How does a small protein grip a surface where greasy side chains, polar loop backbone and charges of both signs lie close together? Covering nonpolar atoms is generally favorable, but polar groups stripped of water need new partners. That is the problem posed by this site on a bacterial STAS/SEC14 domain-containing protein.

Target sequence: MPITYRVDAGEALILTTATGTLSDDDILAHKRALLDDPSVVPGMAELSDVRGVTELAVTTDGIRMFTSFDRTNARPDGRLAIVASEDFTFGTARMYQMGGAEDNVGVFRTVEEARDWLGLPTTE

Starting minibinder, 78 residues: MDEFEKYLKESKKSPVPYQVLGFMLIGLFLSGKLSVEEYKLYIKRLEEMIPDEDEESRKDIKKALKILKIVLKREENQ

Computed backbone of the complex, before any changes:
Amino acid sequence: MPITYRVDAGEALILTTATGTLSDDDILAHKRALLDDPSVVPGMAELSDVRGVTELAVTTDGIRMFTSFDRTNARPDGRLAIVASEDFTFGTARMYQMGGAEDNVGVFRTVEEARDWLGLPTTE
Amino acid sequence: MDEFEKYLKESKKSPVPYQVLGFMLIGLFLSGKLSVEEYKLYIKRLEEMIPDEDEESRKDIKKALKILKIVLKREENQ
Repeated sequence: MPITYRVDAGEALILTTATGTLSDDDILAHKRALLDDPSVVPGMAELSDVRGVTELAVTTDGIRMFTSFDRTNARPDGRLAIVASEDFTFGTARMYQMGGAEDNVGVFRTVEEARDWLGLPTTE
Repeated sequence: MDEFEKYLKESKKSPVPYQVLGFMLIGLFLSGKLSVEEYKLYIKRLEEMIPDEDEESRKDIKKALKILKIVLKREENQ
């Protein structure tokens, strides 16, 4: 699976990792799985590490679908931090941020920056 | 090979290579790795490619140009 996640109840955090080829359908399936997961509660933050993505099949139409999905399926006030070290994924994440709830999506190049923005402890 | 051609070559791995190039150029621009002059130049180069491309590539380029121009206008208005 190009996207996997776990729920860390101790930090009230969804930890998501994307690797390999990432497509519009992969992202929509992930969002749908989170909605169906009883351990994912309203307001829970997500840290999505996409540094392992090597090929991108995400489109501008897909980004519109992701932001429409978020609005329609109401994830109340949970922040999403995206960690993208490469420019193609960073740019894609920035387009997603601009198209949706800009204040609730953060785009970073490192996990430490993302955790800081989410208000979580960083590790050495 | 110049930097634009390098970025395009890397984006050709995608089924929508010009949109992925657009995302990459946006990432570079917003990170300060690409000047506004270079960014505008790359927009112009993409526009100039449209007549020589097939229908699927033209659609892809036009979608890339749309997002590139939105970002440019947003940054110029700050």

Each variant makes one mutation in the binder and is compared with the parent sequence, meaning the best design so far. All structures and binding effects are computed estimates that await experimental testing.

Q: If the binder carried Val16 to Met, would it bind more strongly?

A: No, predicted binding weakens sharply. The loop valine rests against target Thr59, which methionine only grazes. Binder Pro15 also loses its contact with target Ala57, and binder Ser31 its hydrogen bond to target Arg109, suggesting that the longer side chain disturbs the wider fit.

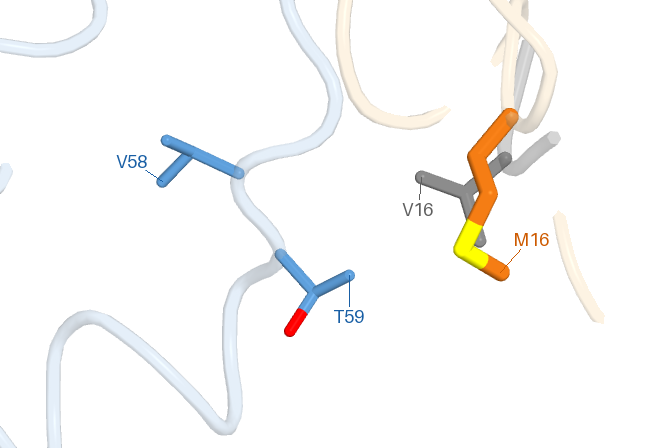
Val16 to Met, with the old side chain gray, the new one orange, and target Val58 and Thr59 blue. Each close-up shows one of several predicted models, with close polar atoms joined by dashes; the discussion ignores those that don't recur across predictions.

Q: Can I order Lys63 to Ile without worrying about losing binding?

A: No, binding is expected to drop steeply. This helix 4 position trades a salt bridge with target Asp61 for packing against target Thr60, while binder Gln19 and Val20 lose packing contacts. Nonpolar contact seems a poor substitute for the charge pair.

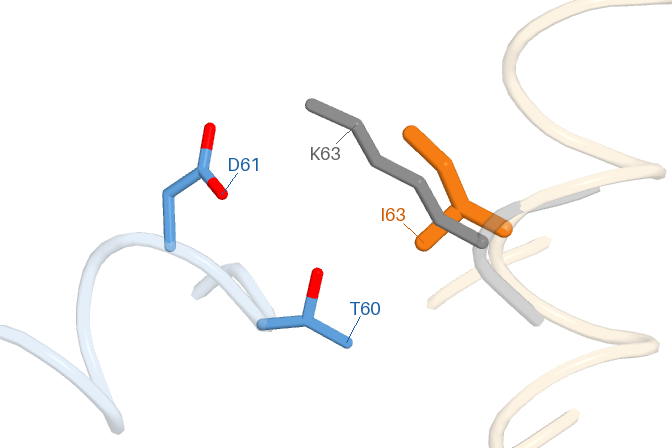
Lys63 to Ile, with target Thr60 and Asp61.

Q: Could you check whether Phe23 to Tyr gives the target a stronger partner?

A: Yes, the model predicts a stronger partner. The helix 2 ring still lies against target Thr60, Ile63 and Thr92, gives up Met95, and reaches Leu56 and Val58. It also gains hydrogen bonds to the backbone of target Val58 and Thr60, so the added hydroxyl probably explains the improvement. Tyr23 is carried forward.

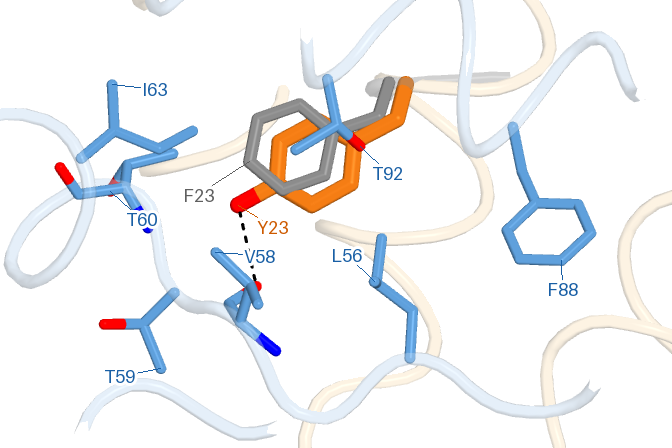
Phe23 to Tyr, with target Leu56, Val58, Thr59, Thr60, Ile63, Phe88 and Thr92.

Q: Should I prioritize Leu30 to Glu?

A: No, computed binding falls a long way. On helix 2, packing against target Arg94 becomes a salt bridge, but the binder shifts position. Although new packing appears elsewhere, binder Ser14 and Gln19 lose their hydrogen bonds to the target backbone, which may cost more than the charge pair returns.

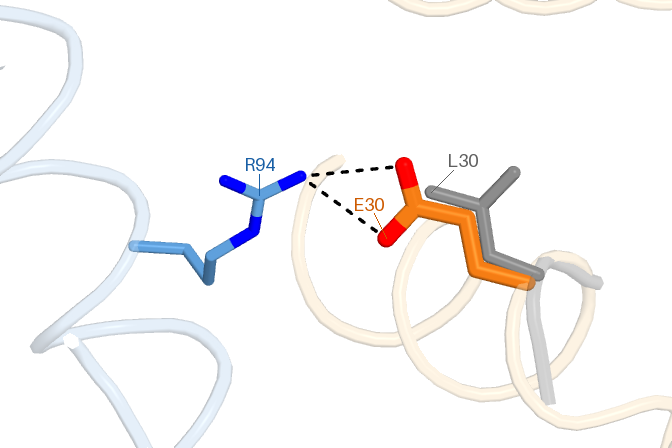
Leu30 to Glu beside target Arg94, with the parent overlaid on the variant's pose.

Q: If I introduce Arg74 to Lys, does binding go down?

A: Yes, the predicted drop is large. The helix 4 arginine lies against target Met98 and forms a salt bridge with Glu102. With lysine, the binder cannot be placed reliably, so its contacts are unknown. Positive charge alone appears insufficient.

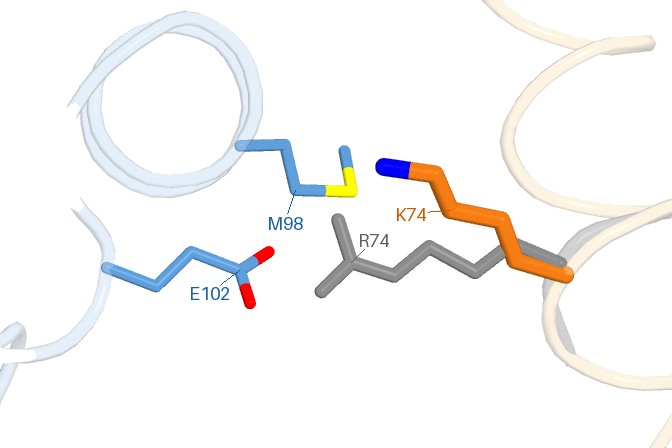
Arg74 to Lys, overlaid on the parent's pose, with target Met98 and Glu102.

Q: Would Lys66 to Glu strengthen binding?

A: Yes, modelled binding gets stronger. The helix 4 lysine sits near target Arg64, another positive charge. Glutamate hardly contacts that arginine, so relief of repulsion is a likelier explanation than direct pairing. Binder Tyr23 also gains a hydrogen bond to the backbone of target Thr59, although binder Lys63 now lies near target Arg64. Glu66 joins the parent sequence.

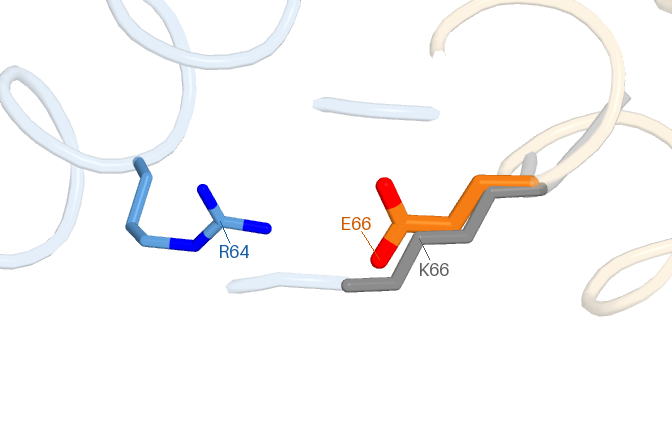
Lys66 to Glu, with target Arg64.

Q: Can I order Met24 to Arg without risking binding?

A: Yes, binding is predicted to improve. Both side chains reach from helix 2 to target Phe88, and binder Tyr23 regains contact with target Met95. A positive charge may suit the aromatic ring and nearby target Asp87, though no salt bridge appears. Arg24 is kept.

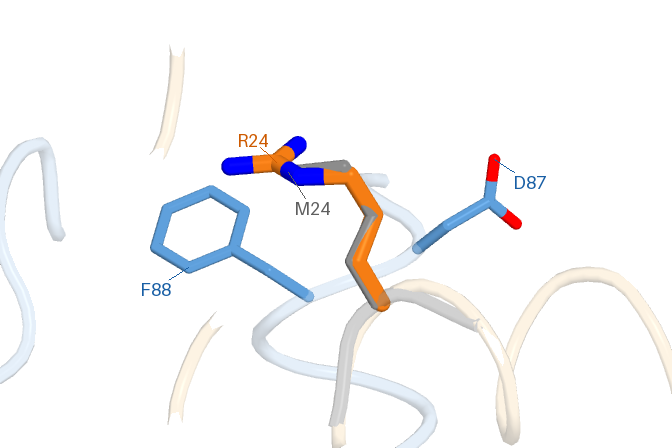
Met24 to Arg, with target Asp87 and Phe88.

Q: Does Ile26 to Phe make a stronger partner than the parent sequence?

A: No, it is predicted to make a much weaker one. The helix 2 isoleucine touches target Met95, whereas phenylalanine also reaches Gly91, Arg94 and Met98. Binder Ile70 gains contact with target Met95, and binder Gln19 stops packing against target Thr60. The ring may crowd the interface, but the contacts do not clearly explain so large a loss.

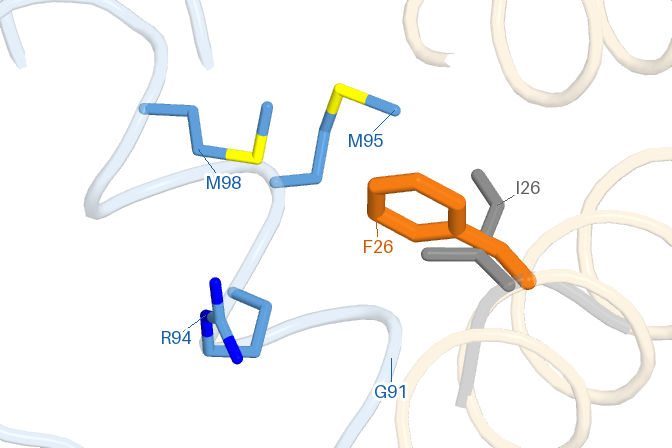
Ile26 to Phe, with target Gly91, Arg94, Met95 and Met98.

Q: Should I favor Lys13 to His when choosing binders to make?

A: There is no particular reason to, as predicted binding is about the same. The loop lysine leans on target Glu55 and histidine merely brushes it, so this contact seems to contribute little. Lys13 stays.

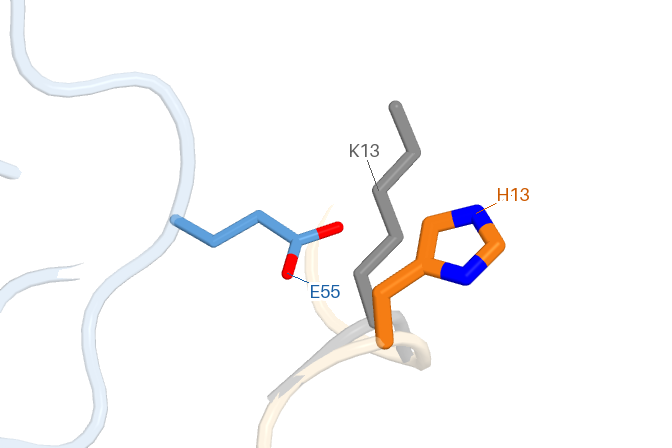
Lys13 to His, with target Glu55.

Q: So if I introduce Glu66 to Ser, does binding fall?

A: No, it is expected to hold steady. Glutamate's glancing contact with target Arg64 disappears, and serine finds no lasting partner. This supports the idea that removing lysine is what matters here. The parent sequence keeps Glu66.

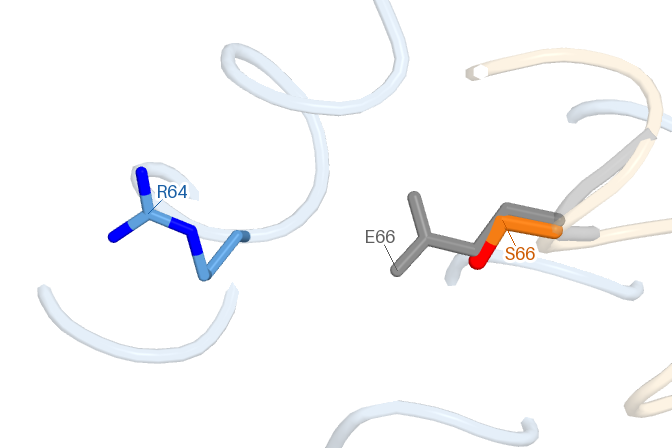
Glu66 to Ser, with target Arg64.

Q: If the binder carried Tyr23 to Val, would it hold the target more tightly?

A: No, computed binding weakens greatly, and no dependable bound arrangement emerges. Valine has no hydroxyl for the backbone of target Val58, Thr59 and Thr60, and is probably too small to fill the ring's place.

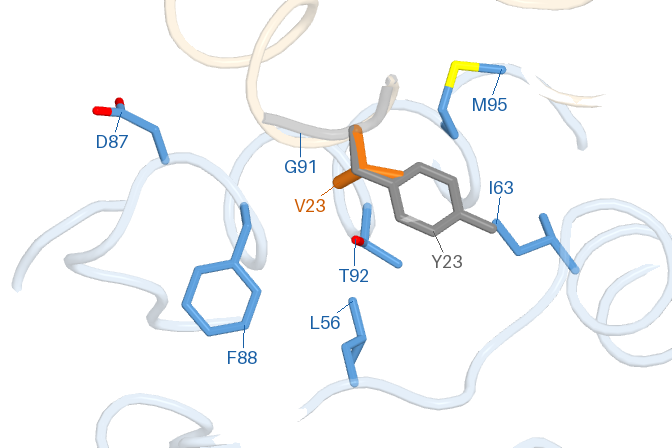
Tyr23 to Val, overlaid on the parent's pose, with target Leu56, Ile63, Phe88, Thr92 and Met95.

Q: Can I order Tyr23 to Phe without losing binding?

A: No, predicted binding drops, though less than with valine. The ring still meets target Thr60, Ile63, Thr92 and Met95, but the backbone hydrogen bonds and the packing against target Val58 vanish. This reversal isolates the hydroxyl's contribution.

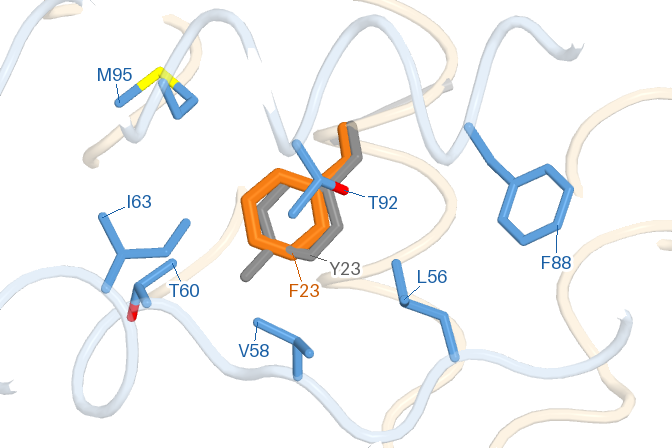
Tyr23 to Phe, with target Leu56, Val58, Thr60, Ile63, Phe88, Thr92 and Met95.

Q: Could you check whether Pro15 to Ser yields a stronger partner?

A: No, it yields a roughly equivalent one in the model. The loop proline sits against target Ala57, which serine only skims. Neither that packing nor proline's rigidity seems essential. Pro15 remains.

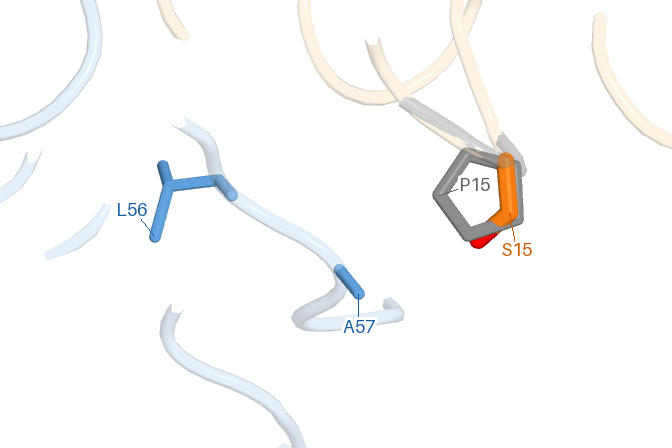
Pro15 to Ser, with target Leu56 and Ala57.

Q: Does Tyr23 to Thr deserve priority?

A: No, predicted binding falls sharply, and the binder's placement becomes uncertain. Threonine has a hydroxyl, but presumably holds it too close to the helix to reach the target backbone, and it lacks the ring that meets target Ile63, Thr92 and Met95.

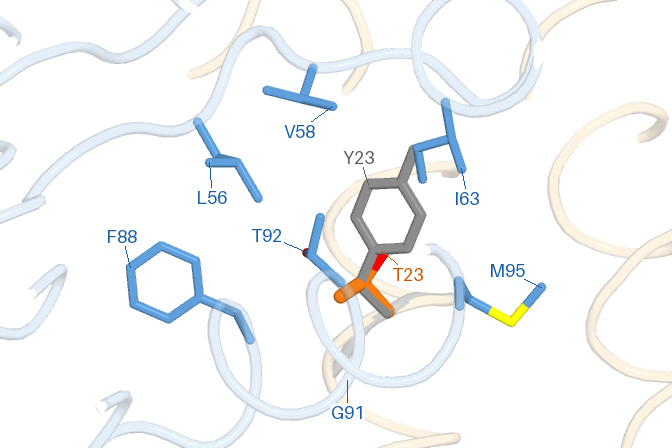
Tyr23 to Thr, overlaid on the parent's pose, with target Leu56, Val58, Ile63, Thr92 and Met95.

Q: If I introduce Arg24 to Tyr, does binding go down?

A: Yes, modelled binding drops heavily. Tyrosine retains the contact with target Phe88 and adds one with Asp87. Losing a positive charge beside that acidic residue may outweigh the extra packing.

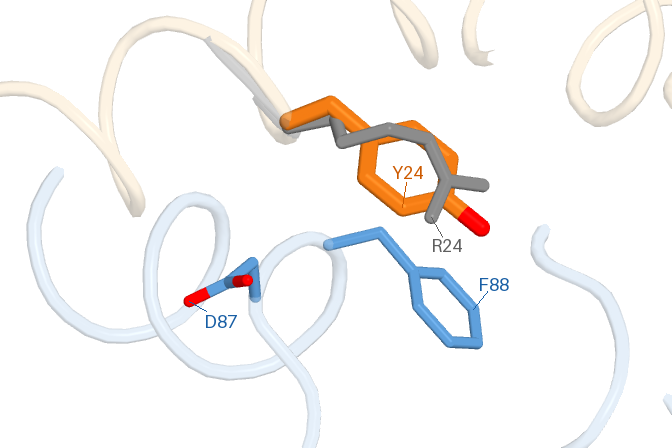
Arg24 to Tyr, with target Asp87 and Phe88.

Q: Would Arg24 to Ile make binding stronger?

A: No, it is predicted to become far weaker. Isoleucine, like arginine, touches target Phe88, but binder Val20 no longer does. A short, branched, neutral side chain seems ill suited here.

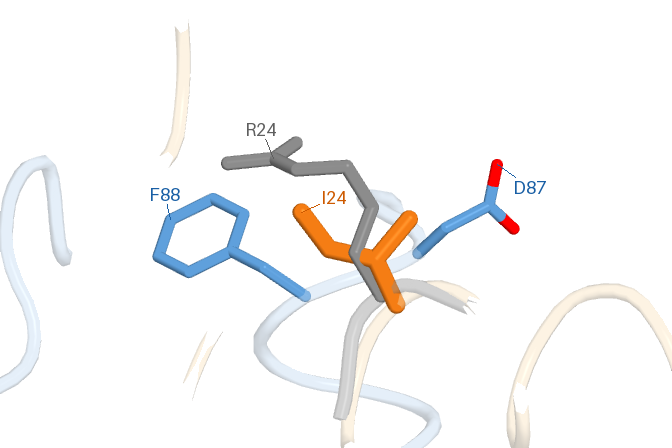
Arg24 to Ile, with target Asp87 and Phe88.

Q: Can I order Arg24 to Lys without sacrificing binding?

A: Yes, binding is expected to stay about level. Lysine keeps the contact with target Phe88 and adds Asp87. Binder Val20 again loses target Phe88, so that loss alone is unlikely to explain the isoleucine result. A long, positive side chain looks like the useful feature. Arg24 is retained.

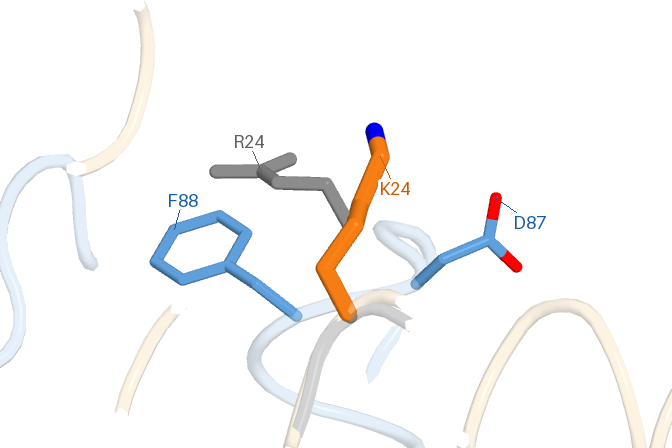
Arg24 to Lys, with target Asp87 and Phe88.

The best design combines Phe23 to Tyr, Met24 to Arg and Lys66 to Glu. It is predicted to bind far better than the starting design, and its interface is modelled with confidence.

Final sequence: MDEFEKYLKESKKSPVPYQVLGYRLIGLFLSGKLSVEEYKLYIKRLEEMIPDEDEESRKDIKKALEILKIVLKREENQ

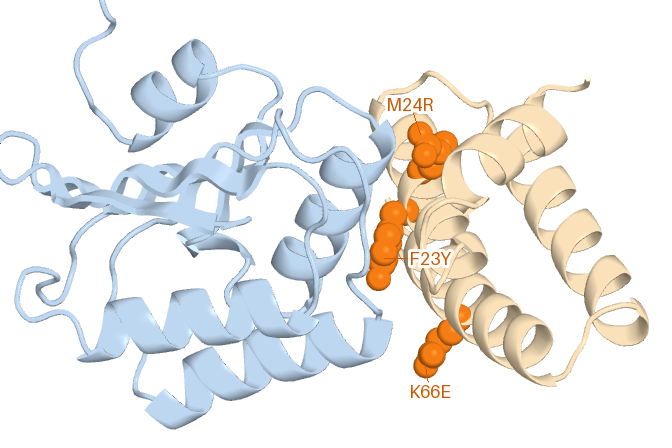
The final complex, with the target pale blue, the binder pale orange, and binder Tyr23, Arg24 and Glu66 as orange spheres.

The predictions favor a binder anchored by tyrosine at position 23, with its ring against target Ile63, Thr92 and Met95 and its hydroxyl bonded to the backbone from target Val58 to Thr60. Next to it, they favor arginine or lysine at position 24, beside target Asp87 and Phe88. On helix 4, they favor Lys63 facing target Asp61, Arg74 facing target Met98 and Glu102, and glutamate or serine over lysine at position 66, near target Arg64.

Binder positions 13 and 15 tolerate the mutations tried, while Val16, Ile26 and Leu30 each fare much better than the single alternative tested. The predictions argue against a small side chain at 23, a neutral one at 24, extra bulk at 16 or 26, and a salt bridge at 30 that comes at the expense of hydrogen bonds to the target backbone.